# Designing a minibinder against NicS

An arginine, long and positively charged, stands out on a helical surface of NicS, an HTH-type transcriptional repressor from Calidithermus. All structures and binding effects here are model predictions, and experiments might show otherwise.

Target sequence: MSSKLASAPKARDAGRSRSAILDAAEELFAEKGFDGVSFAEIGQRAGVSRGTPGYFFGSKAGLYRAVLERIFETALREIGLAAGRAARAGSPREVLAAGLGGYIDFIVGNPNFVRLVEHEALKGGGALGENPVHVRALEAGIAAIQAYLPPEAVASTDLKQLTISLMGLCWFPFAHRQTLFPALGIDPGDPEFLEARKKHVVELVLRGFFGKEA

Starting binder: DPLDELRDLIDEFESLDEDERREFVDENFDELLDLFIAIAKSRGGNGEDLKKAFRFFFELFEVME

A model of the two together, with the target as the first chain:
């Protein structure tokens, strides 16, 4: 068995190939949806031999699942980092505000995330609805809200309903940015608009739990 | 018990040097996330326990920066 002796150079080369395939797949699936992309097209875009995507991912469905898992893991990490930096010295309100702002920042900075989720939703949601990474990300979000809301608010608030409302406030405008923002005469690339949007969402949601920001 | 498991992971993390801590986070991310969620769901969990779990979970991410 020679696989052990080659594991380090193979593992590094395999890691680059695996990442290149995931990157190509993410771009293509975000652009064309699951059904519009072939396994061979992904391999060609990734610059790998024809059999390599199958070796790593088994099937187009397997690769698609891996793409979704990776982007949700990235979202969880980046949003968690934003909230966590605030948790060092910030008030509970500041931690939740940083999490909401981080979610908006992730949506704005990752159009492939938005496109992938919207394609899957239009297809029927089968790859996401009970996907363990998606469920875990939602549960982590609920847990963070539970940690930082006032205890009386936790006792009296349906945290699932709150989570749905937060996602709607953050997700909808940017998922529809090509129709919504031009119709309102808004340039979503304007940094002043983005800052105002974050402040608006934070105040709208958190004022009811903490009062107005002093 | 998720809180006992978290305590064990904190103790292990604190015994590690900087290079080992990076590997620890990479190897244990999913378990730490699952513990954070489990503490939130526990009947005996409270907001202070969950904040401690969140701060520890996140402190591990800063090791990666």
């Amino acid at each position: 068995m020679s696989s052990k002796l080659a594991s380090a150079p193979k593992a590094r080369d395999a890691g680059r190939s695996r990442s290149a395939i995931l990157d190509a797949a993410e771009e293509l699936f975000a652009e064309k949806g699951f059904d519009g992309v072939s396994f061979a097209e992904i391999g060609q875009r990734a610059g790998v031999s024809r059999g390599t995507p199958g070796y790593f991912f088994g099937s187009k469905a397997g690769l698609y699942r891996a793409v979704l898992e990776r982007i949700f893991e990235t979202a969880l990490r980046e949003i968690g980092l934003a909230a966590g930096r605030a948790a060092r010295a910030g008030s509970p309100r500041e931690v939740l505000a940083a999490g909401l702002g981080g979610y908006i920042d992730f949506i704005v900075g990752n159009p492939n995330f938005v496109r992938l989720v919207e394609h899957e939703a239009l297809k029927g949601g089968g790859a996401l609805g009970e996907n363990p990474v998606h469920v875990r990300a939602l549960e982590a979000g609920i847990a963070a809200i539970q940690a930082y809301l006032p205890p009386e608010a936790v006792a009296s608030t349906d945290l699932k309903q709150l989570t749905i409302s937060l996602m709607g406030l953050c997700w909808f405008p940017f998922a529809h940015r090509q129709t919504l923002f031009p119709a309102l005469g808004i340039d979503p690339g304007d940094p002043e608009f983005l800052e105002a949007r974050k402040k608006h969402v934070v105040e709208l949601v958190l004022r009811g739990f903490f009062g107005k920001e002093a | 018990d998720p809180l006992d498991e978290l305590r064990d992971l904190i103790d292990e993390f604190e015994s590690l040097d900087e290079d080992e801590r990076r590997e620890f986070v990479d190897e244990n991310f999913d378990e730490l996330l699952d513990l954070f969620i489990a503490i939130a769901k526990s009947r005996g969990g409270n907001g202070e326990d969950l904040k401690k779990a969140f701060r520890f979970f996140f402190e591990l991410f800063e090791v990666m920066e």

That arginine is Arg136, and the 65-residue binder faces the site with its second and third helices. Below, residues numbered up to 65 are the binder's, and higher numbers are the target's. Each candidate is built on and compared with the working design, the best so far.

## Candidate 1

Problem: Classify glutamate 62 to aspartate as predicted to be affinity-enhancing, affinity-reducing or neutral.

Solution: Neutral, in the prediction. Both acids form a salt bridge from helix 3 to target Arg88, so the shorter one apparently reaches far enough. Glu62 stays.

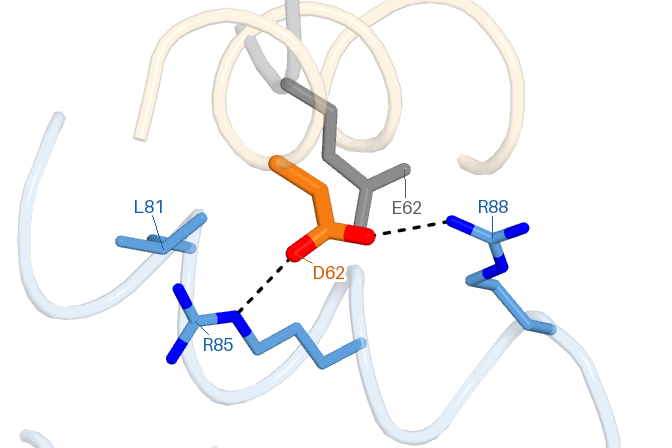
Glutamate 62 (old, gray) to aspartate (new, orange), with target Leu81, Arg85 and Arg88 in blue. Throughout, dashed lines are the polar contacts of just the one model drawn; a bond that most other predictions lack is treated as absent in the text.

## Candidate 2

Problem: Identify the predicted impact of isoleucine 37 to tryptophan with phenylalanine 61 to aspartate.

Solution: Modelled binding strength falls sharply. Ile37 normally rests against target Arg136, Glu139 and Ala140, and Phe61 against Arg77 and Leu81, but this variant cannot be placed reliably. Crowding at 37, charge at 61 or both could be responsible. Neither is kept.

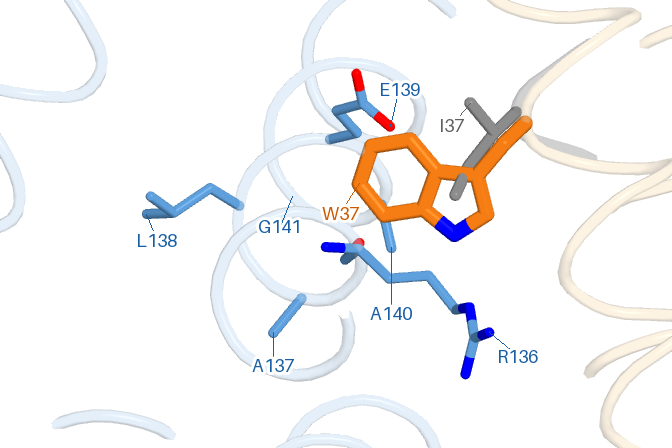
Isoleucine 37 to tryptophan, laid onto the earlier pose, with target Arg136, Glu139 and Ala140.

## Candidate 3

Problem: Does glycine 47 to phenylalanine make the binder stick better?

Solution: No, predicted binding is worse. The loop glycine only grazes target Ala147, whereas the ring reaches Pro151 and Val154. Other contacts form too, but Leu33 leaves Leu76. The loop may need glycine's flexibility, and Gly47 stays.

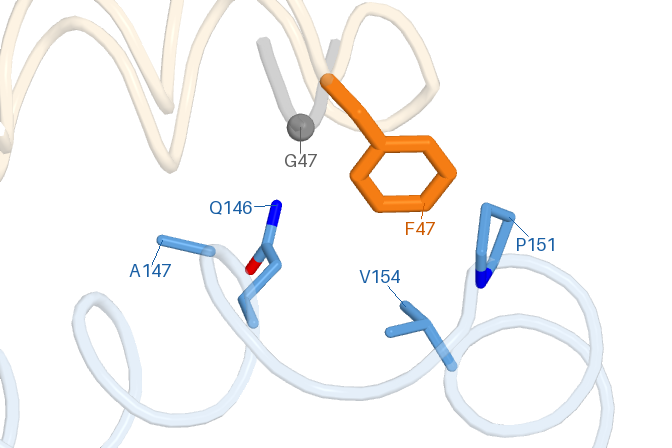
Glycine 47 to phenylalanine, with target Ala147, Pro151 and Val154.

## Candidate 4

Problem: Does alanine 40 to proline with phenylalanine 58 to leucine bring stronger binding?

Solution: No, computed binding weakens. Proline touches target Ala143 and Gln146 but loses alanine's backbone hydrogen bond to Gln146, and may distort helix 2. Leucine trades Leu81 and Arg85 for Gly80 and Ala83, while Phe54 slips off Gly84 and Ala87. The two effects cannot be separated, and both substitutions are dropped.

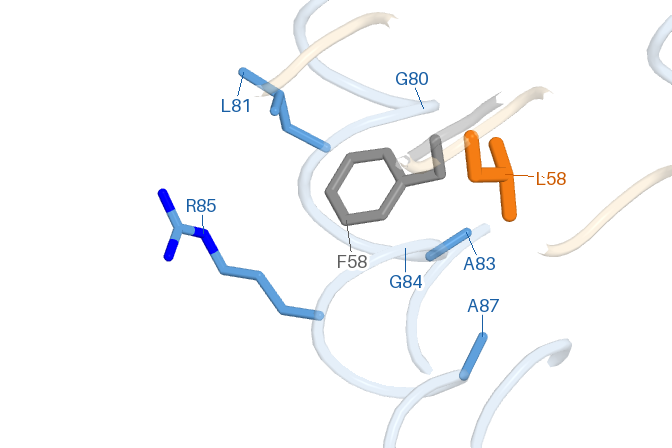
Phenylalanine 58 to leucine, with target Gly80, Leu81, Ala83, Gly84 and Arg85.

## Candidate 5

Problem: Would skipping phenylalanine 58 to threonine mean missing a better binder?

Solution: Yes, it is predicted to bind better. The ring lies across target Leu81, Gly84 and Arg85, whereas threonine sits against Gly80 and Gly84, and Phe36 gains Ala140. Glycines leave the target's backbone exposed, so a small side chain plausibly lets the helices approach more closely. Thr58 joins the working design.

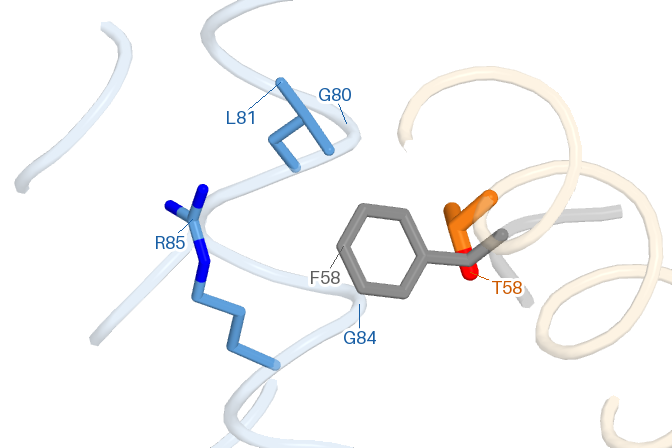
Phenylalanine 58 to threonine, with target Gly80, Leu81, Gly84 and Arg85.

## Candidate 6

Problem: What is the expected effect of lysine 51 to glutamine with phenylalanine 61 to leucine?

Solution: They are expected to enhance binding. Glutamine keeps lysine's contacts with target Ala147 and Tyr148, and its amide adds a hydrogen bond to the Ala147 backbone. Leucine retains Arg77, Gly80 and Leu81 but gives up Leu76, which Phe57 picks up. Thr58 loses Gly80. Either substitution could supply the gain, and both are carried forward.

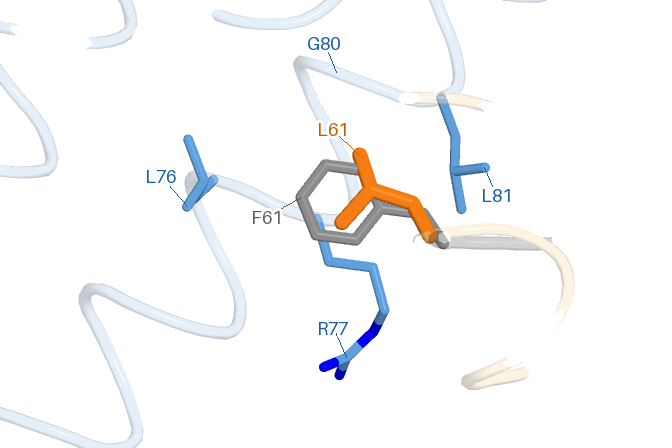
Phenylalanine 61 to leucine, with target Leu76, Arg77, Gly80 and Leu81.

## Candidate 7

Problem: Is phenylalanine 54 to alanine affinity-enhancing, affinity-reducing or neutral?

Solution: Affinity-reducing, by prediction. From helix 3, the ring spans target Ala83, Gly84, Ala87, Ala144 and Tyr148, while alanine just brushes Tyr148. Phe36, Arg55 and Phe57 also lose contacts, and a new Glu65–Arg85 salt bridge does not compensate. The ring probably fills a hollow left by small target residues. Phe54 stays.

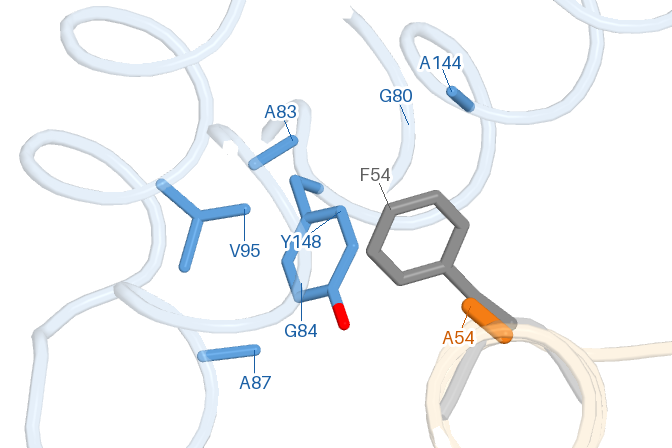
Phenylalanine 54 to alanine, with target Ala83, Gly84, Ala87, Ala144 and Tyr148.

## Candidate 8

Problem: Identify the impact of aspartate 34 to asparagine with phenylalanine 36 to glutamate.

Solution: Predicted binding strength drops steeply. Uncharged asparagine loses the salt bridge to target Arg136. Glutamate hardly reaches Ala143, where the ring covers Ala140, Ala143 and Ala144, and these methyl groups offer its charge no partner. Ile37 and Phe57 lose contacts too. Both substitutions may hurt, and neither is kept.

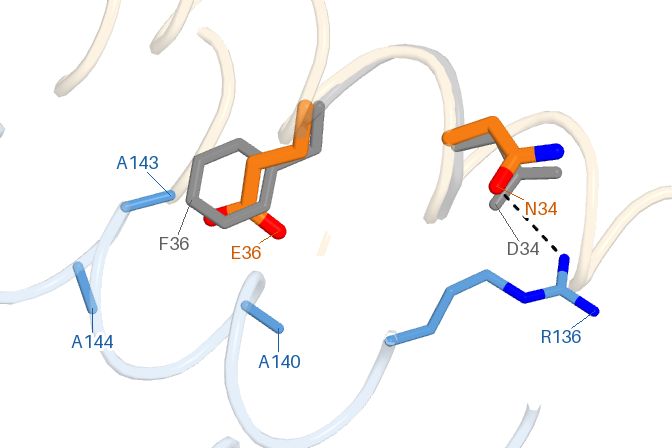
Phenylalanine 36 to glutamate and aspartate 34 to asparagine, with target Arg136, Ala140, Ala143 and Ala144.

## Candidate 9

Problem: Does threonine 58 to tryptophan help the binder stick?

Solution: No, modelled binding worsens. Threonine touches target Gly84, while tryptophan adds Leu81, Arg85 and Arg88, but Phe57 leaves Leu76. Like the original phenylalanine, this large ring may prop the helices apart. Thr58 stays.

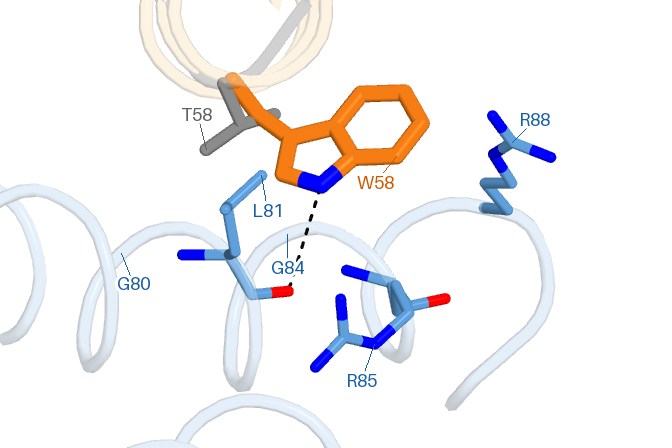
Threonine 58 to tryptophan, with target Leu81, Gly84, Arg85 and Arg88.

## Candidate 10

Problem: Does arginine 55 to lysine bring stronger binding?

Solution: No, predicted binding roughly matches the working design. Both long, positive side chains lean on target Ala87, a contact that seems not to need arginine's particular tip. Arg55 stays.

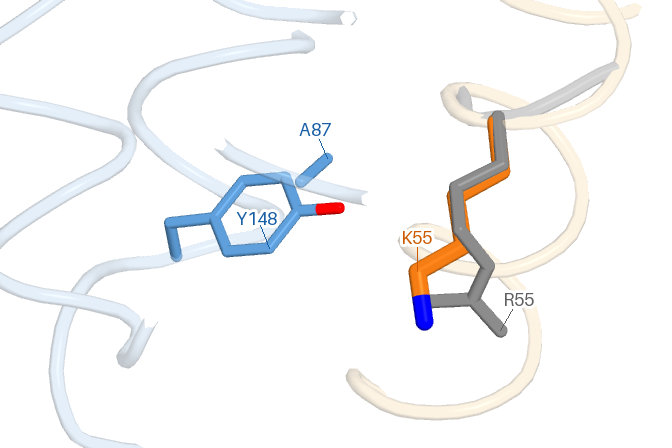
Arginine 55 to lysine, with target Ala87 and Tyr148.

## Candidate 11

Problem: Would skipping leucine 33 to proline mean missing a better binder?

Solution: No, computed binding declines. Proline still meets target Leu76 and Arg136, but Asp30 loses its salt bridge to Arg136, Phe57 loses Leu76 and Glu62 loses Leu81. Lacking a backbone NH, proline probably disturbs helix 2 and shifts its neighbors. Leu33 stays.

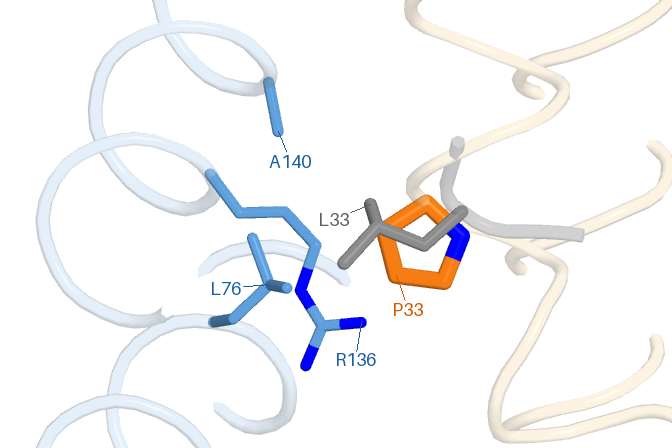
Leucine 33 to proline, with target Leu76, Arg136 and Ala140.

## Candidate 12

Problem: What is the expected effect of alanine 40 to valine?

Solution: It is expected to diminish binding greatly. Valine keeps the contact with target Ala143 and the backbone hydrogen bond to Gln146, and also presses against Gln146. Yet Phe36 loses Ala140 and Phe57 loses Leu76, suggesting that the branched side chain is too bulky for this gap. Ala40 stays.

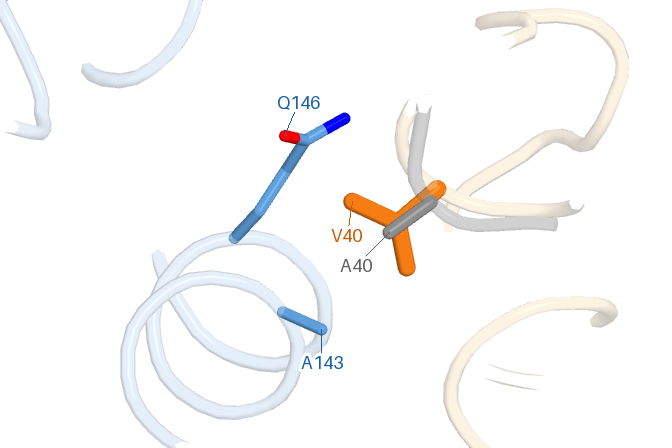
Alanine 40 to valine, with target Ala143 and Gln146.

## Candidate 13

Problem: Classify leucine 33 to glutamate with lysine 41 to asparagine by its effect on affinity.

Solution: Strongly affinity-reducing in the prediction. No dependable bound arrangement emerges. The pair puts a charge where Leu33 meets target Leu76 and Arg136, and removes the positive partner of Glu139. Either could explain the result, and both are discarded.

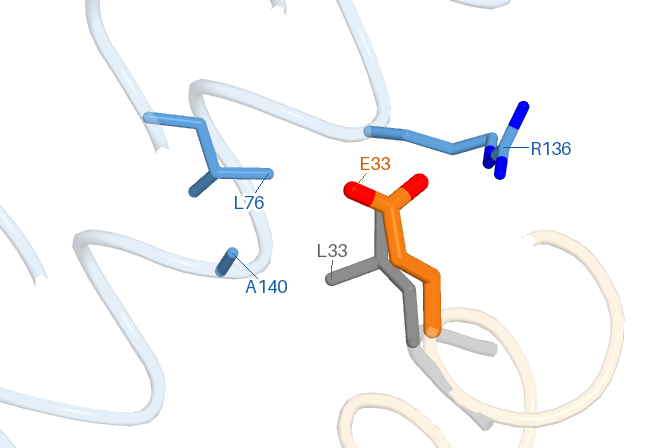
Leucine 33 to glutamate, laid onto the earlier pose, with target Leu76, Arg136 and Ala140.

## Candidate 14

Problem: Identify the impact of alanine 40 to serine.

Solution: Predicted binding strength is essentially unaffected. Serine preserves the contact with target Ala143 and the backbone hydrogen bond to Gln146. Set beside valine, this suggests that size matters more than polarity here. Ala40 stays.

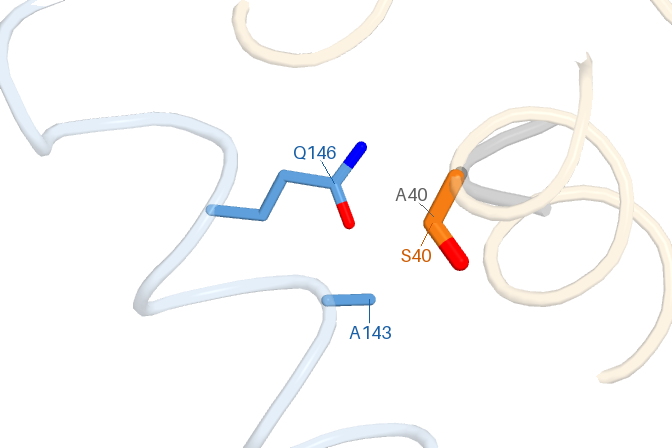
Alanine 40 to serine, with target Ala143 and Gln146.

## Candidate 15

Problem: Does leucine 32 to valine make the binder stick better?

Solution: Yes, modelled binding improves. Neither side chain on helix 2 touches the target consistently, although Thr58 regains Gly80. The contacts leave the gain largely unexplained, but a shift in the binder's own packing is possible. Val32 joins the working design.

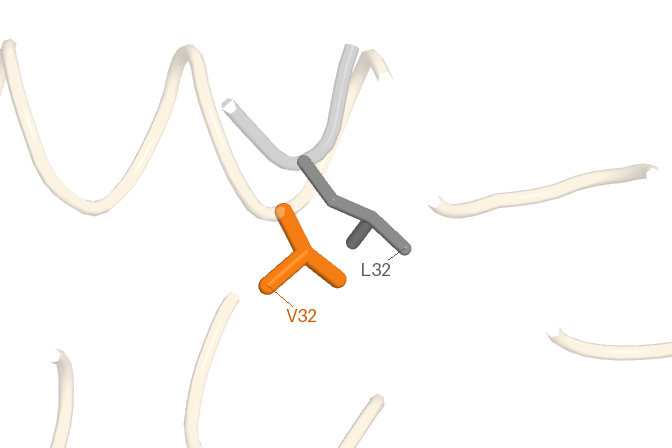
Leucine 32 to valine, with no target residue close enough to draw.

## Candidate 16

Problem: With Val32 present, does threonine 58 to tryptophan bring stronger binding?

Solution: No, predicted binding weakens again. Tryptophan keeps target Gly84 and trades Gly80 for Leu81, Arg85 and Arg88, while Arg55 loses Ala87 and Glu62 loses Leu81. Its bulk again seems to cost contacts elsewhere. Thr58 stays.

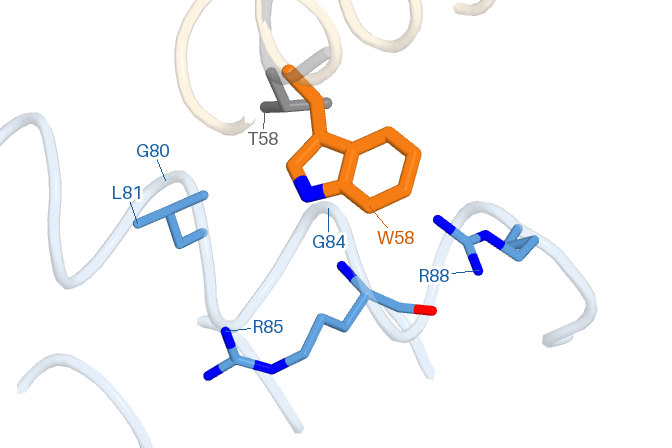
Threonine 58 to tryptophan, with target Gly80, Leu81, Gly84, Arg85 and Arg88.

## The final design

Candidate 15 is the best overall, carrying Val32, Gln51, Thr58 and Leu61. It is predicted to bind far better than the starting design, with a confidently modelled interface.

Final binder: DPLDELRDLIDEFESLDEDERREFVDENFDEVLDLFIAIAKSRGGNGEDLQKAFRFFTELLEVME

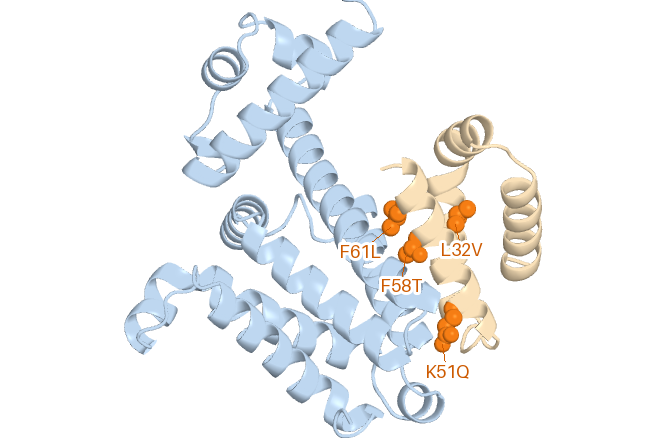
The final complex, with the target pale blue, the binder pale orange and the substituted side chains as orange spheres.

## What NicS wants from a binder

The predictions favor a hydrophobic center matched in size to the target's alanines and glycines. Phe54 covers the patch around Ala83 and Tyr148, while position 40, facing Ala143, suits alanine or serine, and position 58, facing Gly80 and Gly84, suits threonine. Leu33, Phe36, Ile37, Leu50, Phe57 and Leu61 extend the packing, though most are not tested individually.

Around this center, the favored design pairs Asp30 and Asp34 with Arg136, Lys41 with Glu139, and an acid at 62 with Arg88. Gln51 hydrogen-bonds to the Ala147 backbone, and Val32 seems to help indirectly.

The predictions disfavor large rings at 47 and 58, valine at 40, alanine at 54 and proline in helix 2. Acids at 33, 36 and 61 also look risky, although each appears only alongside another substitution.